Interviewer: The target is YhcF, a DNA-binding transcriptional regulator of the GntR family from Sphingobacterium, and the binder is a nanobody. Residues are numbered sequentially along each chain as shown.

Target sequence: MLFTSDKPIYQQLVELIQIDILENKWPEGERVPSVRELAGNLEVNPGTVMRAYEQLQEEQILFNLRGRGLFVAEHAKAIILKSQQRYMIELEMPNFIKKMKQLDISIEEFIKQHNQS

Starting nanobody: QVQLQESGGGLVQAGGSLRLSCAASGGISGINIMAWFRQAPGKAREFAAGIILIGDTIDYEDSVKGRFTISRDNAKNTMYLQMNSLKPEDTAVYYCAAERGSLWAKPFEPDAYDYWGKGTQVTVSS

Predicted structure:
């Protein structure tokens, strides 16, 4: 849903930054905006940006170069894709399948129709 | 691929009101910035109002402040523009625009947005 999330704001920001990286708006190997810069552009609390940046560093998507700031890791896209695949397979797909069963929608027929386009 | 569809335009007398809708569909995951632009005949497309979704930050062009209000319905993936106290100079095609991510460029520039609706005509008669 466009406007609905039950996630903390910092987690929503992590996901937006992952999209920026996947779409090359934040190229691998390049410097990311400072905490102040991004917080100002999005009009969010700098602490929220700091928390998002900390999580991305923990996931090895961003890294710090002392005196130079934060940078996108060279393999960041691969890490992001693997994490999103795991999330989809382990959380989203089971919930979707459960709902299909509740609505009496055949998983086999859905896949068949979707592959035929 | 994000699809945006505007509705709610039409002909209205000066001083009247209209409510525009922008329904978003398709690959809307990661959309964080949405805006209304308007284009009067013979003029460039200009920013009217916008919202940054993560911070719920709303901004208006000066000539519409106090008269126009952005709102949204999360369940319907729809942004609204309530236009009150309409003037003939508000006559324009109104476009919904959207962009993914944490957007670096200023939200006031049309080239900051990759996704656009087809527009809805608003005509304000005197």
């Amino acid at each position: 849903m466009l406007f609905t999330s039950d996630k903390p704001i910092y987690q929503q920001l992590v996901e937006l930054i992952q999209i920026d990286i996947l779409e090359n708006k934040w190229p691998e190997g390049e410097r990311v905006p400072s905490v102040r810069e991004l917080a100002g552009n999005l009009e969010v609390n700098p602490g929220t940006v700091m928390r998002a940046y900390e999580q991305l560093q923990e996931e090895q998507i961003l890294f710090n170069l002392r005196g130079r700031g934060l940078f996108v890791a060279e393999h960041a896209k691969a890490i992001i894709l693997k994490s999103q695949q795991r999330y989809m397979i382990e959380l989203e797909m089971p919930n979707f399948i459960k709902k299909m069963k509740q609505l009496d929608i055949s998983i086999e027929e859905f896949i068949k129709q979707h592959n035929q386009s | 691929q994000v699809q945006l569809q505007e509705s709610g335009g039409g002909l209205v007398q000066a001083g009247g009101s209209l409510r525009l809708s922008c329904a978003a569909s398709g690959g809307i995951s990661g959309i964080n910035i949405m805006a209304w632009f308007r284009q009067a005949p013979g003029k460039a497309r200009e920013f009217a109002a916008g919202i940054i979704l993560i911070g719920d930050t709303i901004d208006y062009e000066d000539s519409v402040k106090g008269r126009f209000t952005i709102s949204r319905d999360n369940a319907k993936n729809t942004m609204y523009l309530q236009m009150n106290s309409l003037k003939p100079e508000d006559t324009a095609v109104y476009y919904c625009a959207a962009e993914r991510g944490s957007l670096w460029a200023k939200p006031f520039e049309p080239d900051a947005y990759d996704y656009w609706g087809k527009g809805t005509q608003v005509t304000v008669s005197s």

Designer: The structures and effects discussed here are computed, not measured: likely, but unverified, predictions from a structural model.

Interviewer: Trial 1 makes four changes to the starting nanobody: G30R in CDR1, I54E in CDR2, and G101D and S102Y in CDR3. How does it fare?

Designer: It ranks far worse, so the start remains the current lead. In the start, I54 sits against the target's I9, Q12, L13 and L16, a mostly apolar patch. S102 makes hydrogen bonds to D20 through both backbone and side chain, and touches L42. G30 and G101 only skim the target. The model finds no dependable placement for the variant, so its new contacts can't be read. A negative charge at 54 probably suits that apolar patch badly, but four changes together leave the blame shared.

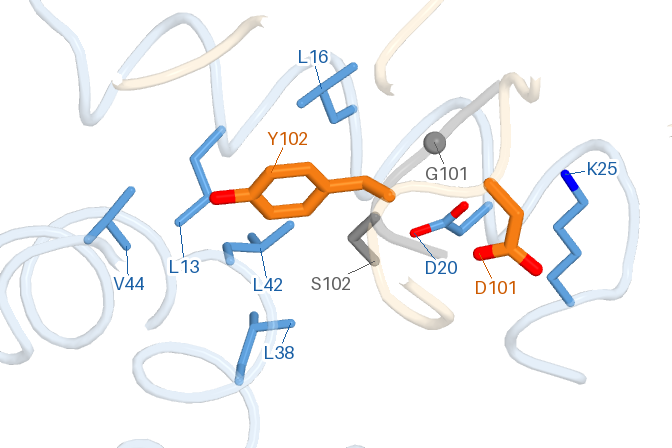
Close-up of G101D and S102Y, with the variant laid onto the earlier design's pose: old side chains gray, new ones orange, and target residues, including L16, D20, K25 and L42, blue. The close-ups each come from a single predicted structure, whose polar contacts are dashed; the description keeps to bonds found in a majority of the models.

Interviewer: Trial 2 puts two positive side chains into the current lead, N32R in CDR1 and S102K in CDR3. Does the added charge help?

Designer: Computed binding goes down, though not drastically, and the current lead stays. N32 rests on the target's L16. R32 instead hydrogen-bonds to the backbone of N41 and touches L42. K102 gives up both of S102's hydrogen bonds to D20 and merely grazes that residue. Elsewhere, the binder's E99 loses its salt bridge with K25, while L103 gains contact with L16, I17 and D20. The lost polar contacts may outweigh the gains, but the two changes can't be separated.

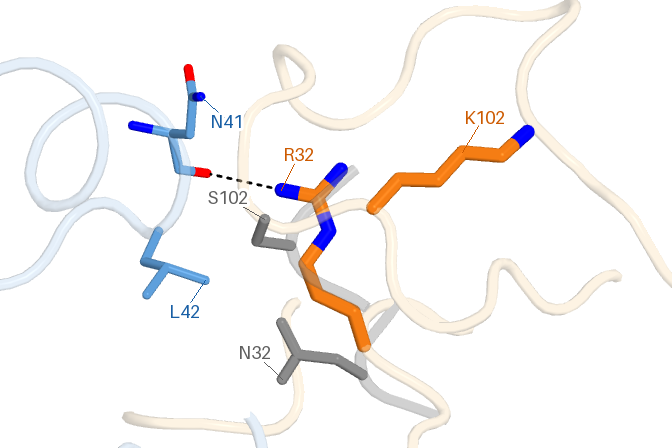
Close-up of N32R and S102K, with the old binder laid onto the new pose and the target's N41 and L42 drawn.

Interviewer: Trial 3 combines L53F and T57P in CDR2 with W104F in CDR3. What does the model say?

Designer: The combination is predicted to be strongly damaging, and the current lead is unchanged. L53 touches L2 and F3, T57 hydrogen-bonds to E43, and W104 lies against P33. The variant has no trustworthy pose, so what replaces those contacts is unknown. T57P does remove a side chain able to hydrogen-bond, but the other two swaps keep apolar character. The contacts don't explain so large a drop.

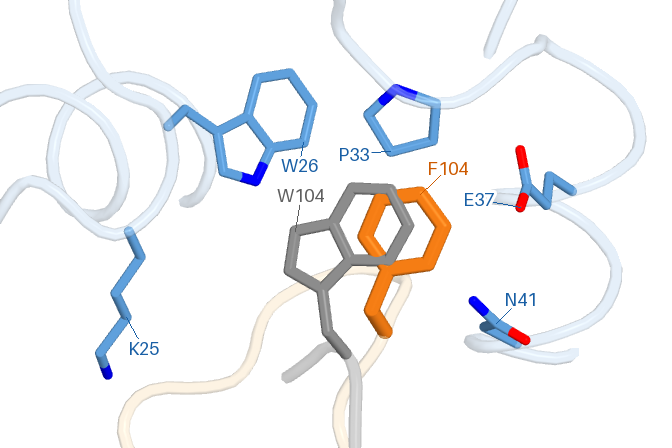
Close-up of W104F, with the variant laid onto the earlier design's pose and target residues including W26, P33, E37 and N41 drawn.

Interviewer: Trial 4 stays within CDR1, with I28V and G30I. Are these gentle enough?

Designer: No, this version is expected to be a much weaker binder, and the current lead holds. I28 sits on the target's L2, while G30 passes close to L16 and I19 with little real contact. Once again, the model can't place the variant reliably. I28V trims a little apolar surface and G30I adds bulk where there was no side chain. The added bulk may be the greater problem, but that is only an inference from a paired change.

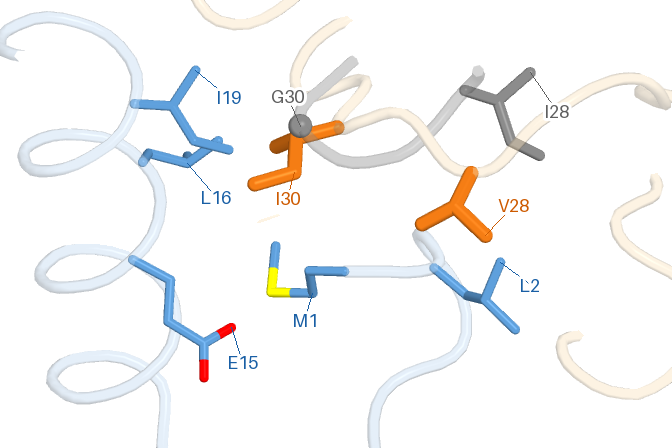
Close-up of I28V and G30I, with target residues including M1, L2, L16 and I19 drawn.

Interviewer: Trial 5 makes four changes to the same lead: I33T in CDR1, L53F in CDR2, and S102G and W104F in CDR3. Where does that land?

Designer: It ranks better and becomes the current lead. F53 keeps the contacts with L2 and F3. G102 loses the side-chain hydrogen bond to D20 and the touch on L42, but keeps the backbone hydrogen bond to D20. F104 still meets P33 and now reaches E37 and N41 too. L103 gains L13 and L16, and N74 trades its contact with F3 for a hydrogen bond to T4, while R72 lets go of F3. Residue 33 has no steady target contact either way. The broader contact from F104 and L103 probably helps, though no single change can claim the credit.

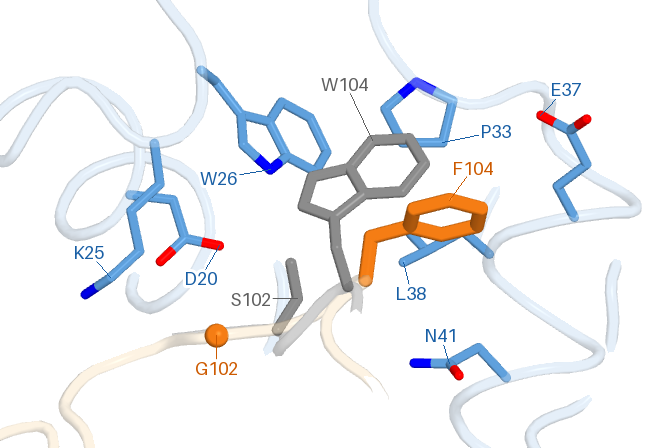
Close-up of S102G and W104F, with target residues including D20, P33, E37 and N41 drawn.

Interviewer: Trial 6 takes that new lead and adds I54Y and G55M in CDR2, plus A105H and K106N in CDR3. Any gain?

Designer: Computed binding falls sharply, and the current lead stays put. I54 now covers L42 as well as I9, Q12, L13 and L16. G55 comes near L42 and V44, A105 comes near N41, and K106 has no steady contact. The variant's pose is too uncertain to show what takes their place. Tyrosine is larger and more polar than isoleucine, so it may fit this patch poorly, but the other three changes could matter as well.

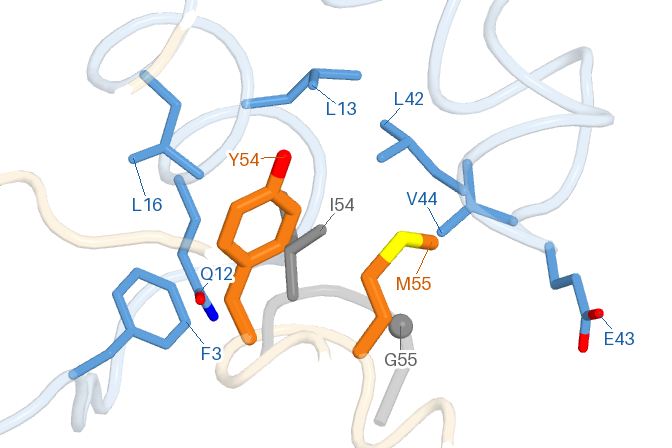
Close-up of I54Y and G55M, with the variant laid onto the earlier design's pose and target residues including Q12, L13, L16 and L42 drawn.

Interviewer: In trial 7, T57P returns, now on the current lead, alongside E99A and A105V in CDR3. Does it do any better in this company?

Designer: Yes, the set is predicted to be advantageous and gives a new current lead. T57 had a hydrogen bond to the backbone of L42 and contact with E43; P57 gives up the bond but rests on both residues. E99 had a salt bridge with K25 yet sat near the like-charged E23, and A99 only brushes K25. The binder's D114 takes over that salt bridge, and also the closeness to E23. I52 gains L42, N74 loses its bond to T4, and V105 has no steady contact. The extra apolar contact with L42 may help, but the three changes aren't separated.

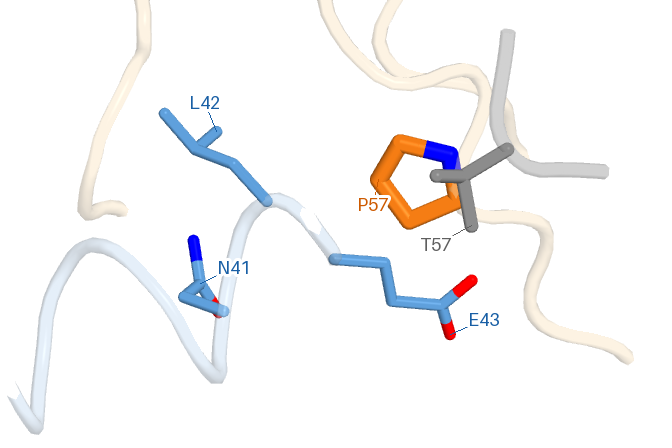
Close-up of T57P, with the target's N41, L42 and E43 drawn.

Interviewer: Trial 8 brings I28V back, with G55R in CDR2 and L103V in CDR3. How does the lead take it?

Designer: Badly: it ranks far worse, and the current lead is kept. L103 is a central contact by now, lying against L13, L16, I17 and L42 while its backbone hydrogen-bonds to D20 and N41. I28 touches L2, and G55 lightly meets L42, E43 and V44. The model offers no reliable pose for the variant. Valine is shorter than leucine and would likely fill the apolar patch less well, though G55R or I28V could also contribute.

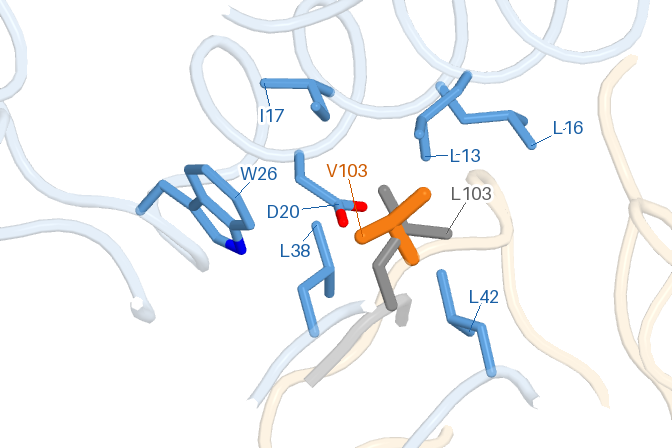
Close-up of L103V, with target residues including L13, L16, I17 and L42 drawn.

Interviewer: Trial 9 changes F53T and G55S in CDR2 and G101V in CDR3. Are small side chains tolerated there?

Designer: Not in this combination, which is expected to be a far weaker binder; the current lead remains. F53 lies against the target's F3, G55 skims L42, E43 and V44, and G101 skims L16, I19 and D20. None of the replacements can be placed with confidence. Threonine lacks the aromatic ring that F53 offers to F3, which is a plausible part of the loss.

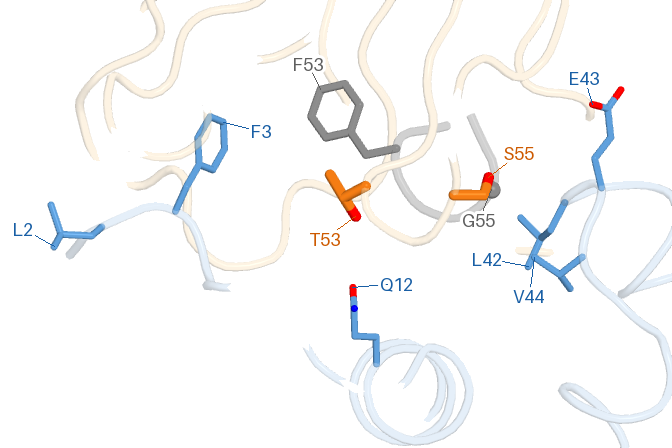
Close-up of F53T and G55S, with target residues including F3, L42, E43 and V44 drawn.

Interviewer: Trial 10 adds charge at three places: I31D in CDR1, and G102K and L103D in CDR3. What is the verdict?

Designer: Strongly damaging, by prediction, so the current lead doesn't move. I31 touches L2, G102 holds D20 through its backbone, and L103 covers L13, L16, I17 and L42. The model can't settle on a pose for the variant. Aspartate at 103 would set a charge against apolar side chains, which is likely costly, but the effect of each change remains unresolved.

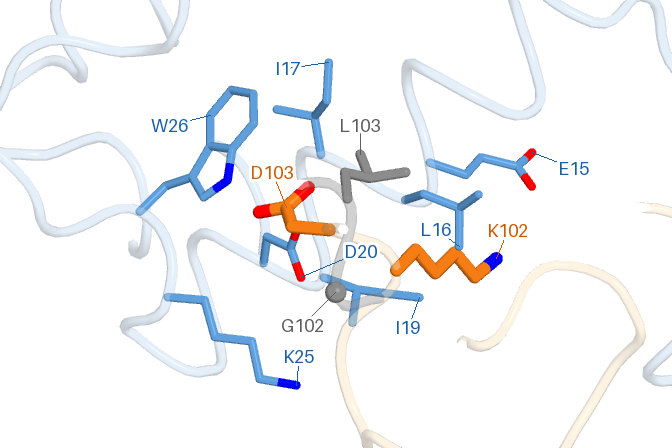
Close-up of G102K and L103D, with the variant laid onto the earlier design's pose and target residues including L16, I17, D20 and K25 drawn.

Interviewer: Trial 11 swaps apolar residues for other apolar ones: I31V in CDR1, P57I in CDR2, and L103F and F104L in CDR3. Is apolar character enough?

Designer: Apparently not, as computed binding drops a long way and the current lead stands. Here the new contacts are visible. V31 still touches L2, and I57 still meets L42 and E43. F103 keeps the backbone hydrogen bond to D20 but loses the one to N41, and it leaves L13, L16, I17 and L42 for W26 and L38. L104 only grazes N41, where F104 met P33, E37, L38 and N41. I52 also loses L42. The shrunken contact at 103 and 104 is the likeliest reason.

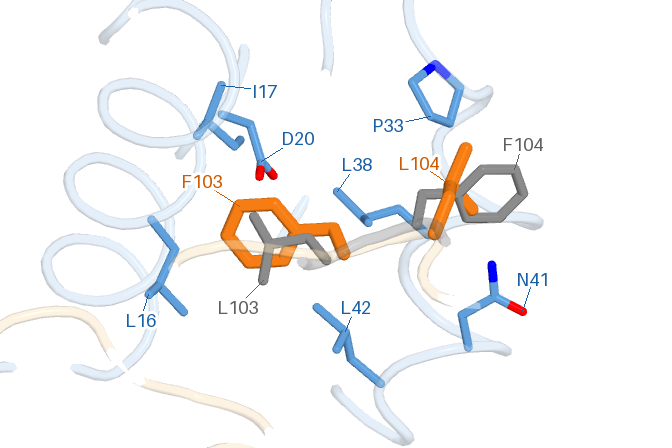
Close-up of L103F and F104L, with target residues including L16, I17, P33 and L42 drawn.

Interviewer: Trial 12 is confined to CDR2, with I52L and D56S. Is that a minor adjustment?

Designer: It looks minor but ranks far worse, leaving the current lead in place. I52 touches L42, and D56 comes only faintly near it. The variant has no reliable pose. Leucine is as apolar as isoleucine and similar in size, so the contacts don't explain the scale of the loss.

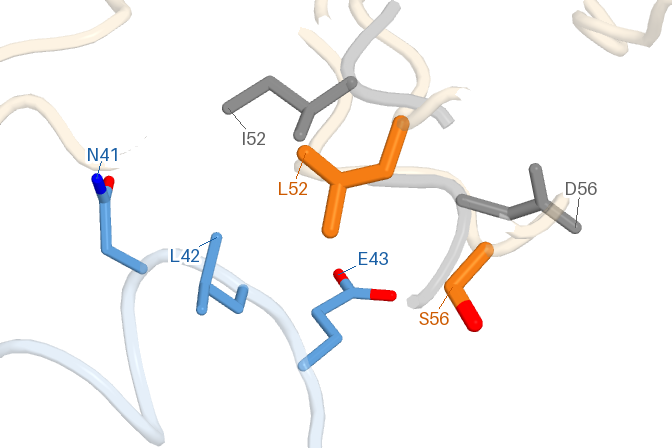
Close-up of I52L and D56S, with the target's N41, L42 and E43 drawn.

Interviewer: Trial 13 repeats D56S, this time with P107L in CDR3. Does the result change?

Designer: It does: this pair is expected to be a stronger binder, and it becomes the current lead. S56 stays as faintly near L42 as D56 was, and residue 107 has no steady target contact before or after. The contacts therefore don't account for the gain. D56S is at least tolerated in this setting, which hints that I52L was the trouble in trial 12.

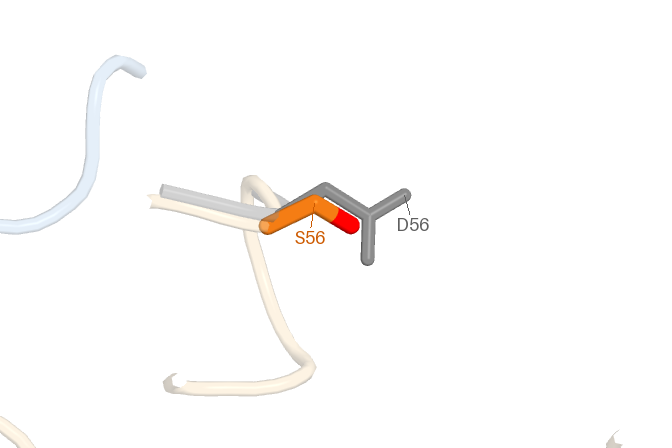
Close-up of D56S, where no target residue is close enough to be drawn.

Interviewer: Trial 14 changes I31L in CDR1, F53E and G55M in CDR2, and D114M in CDR3. Can the lead absorb all four?

Designer: No, the set ranks far worse and the current lead is retained. F53 rests on F3, D114 has its salt bridge with K25 while sitting near E23, and G55 skims L42, E43 and V44. I31 has no steady contact in this lead. The variant can't be placed dependably. F53E swaps an aromatic ring for a charge beside F3, and D114M removes the partner of K25; either could hurt.

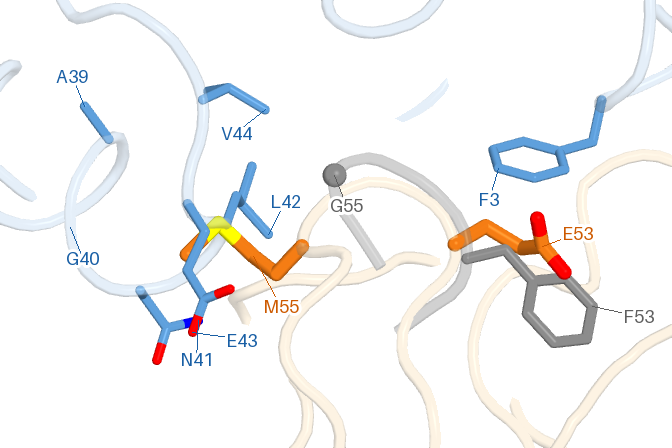
Close-up of F53E and G55M, with the variant laid onto the earlier design's pose and target residues including F3, L42, E43 and V44 drawn.

Interviewer: Trial 15 pairs G102S with F104H, both in CDR3. What do they do to the lead?

Designer: They are predicted to be heavily damaging together, so the current lead is kept. S102 retains the backbone hydrogen bond to D20 and adds one to K25. H104, however, keeps only P33, losing E37, L38 and N41, and L103 loses its backbone hydrogen bond to N41. The more polar histidine is probably a poorer match than phenylalanine, and the new bond to K25 doesn't make up for it.

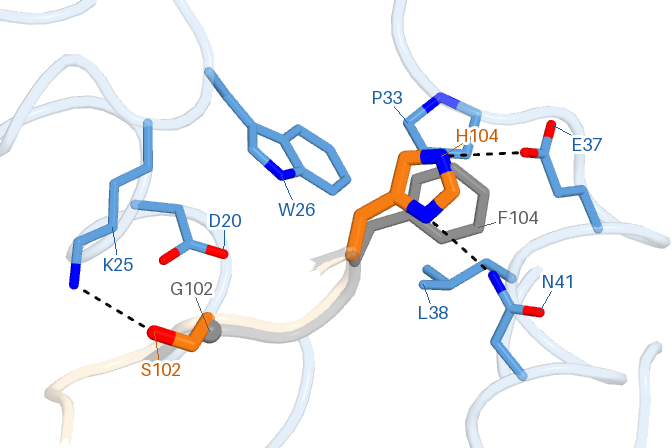
Close-up of G102S and F104H, with target residues including D20, K25, P33 and E37 drawn.

Interviewer: Which design is the overall best?

Designer: The one from trial 13, which ranks far better than the start. It carries I33T, L53F, D56S, T57P, E99A, S102G, W104F, A105V and P107L.

Final nanobody: QVQLQESGGGLVQAGGSLRLSCAASGGISGINTMAWFRQAPGKAREFAAGIIFIGSPIDYEDSVKGRFTISRDNAKNTMYLQMNSLKPEDTAVYYCAAARGGLFVKLFEPDAYDYWGKGTQVTVSS

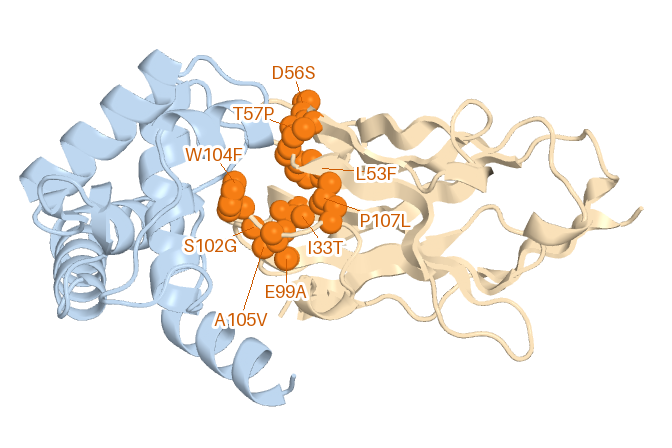
The whole final complex, with the target pale blue, the binder pale orange, and the side chains that differ from the start shown as orange spheres.

Interviewer: So what does this target want from a binder?

Designer: The predictions favor an apolar core with a few polar contacts at its edge. I54 and L103 cover the target's L13, L16 and L42, with I54 also on I9 and L103 on I17. Leucine looks best at 103, since valine, aspartate and phenylalanine all appear in much worse sets; at 54, glutamate and tyrosine do too. An aromatic ring at 53 suits F3, and phenylalanine at 104 suits the surface around P33, E37, L38 and N41, where leucine and histidine lose contact. P57 and I52 add apolar contact with L42.

At the polar edge, R100 pairs with E23, D114 pairs with K25, and G102 reaches D20 through its backbone. Glycine at 102 needs no side chain for that, and lysine there never appears in a better design.

The predictions advise against charge in the apolar core, and against side chains at G30, G55 and G101, where every set containing one ranks far worse. Those changes always came in company, so that caution is weaker than the case for L103 and F104, where lost contacts can be seen.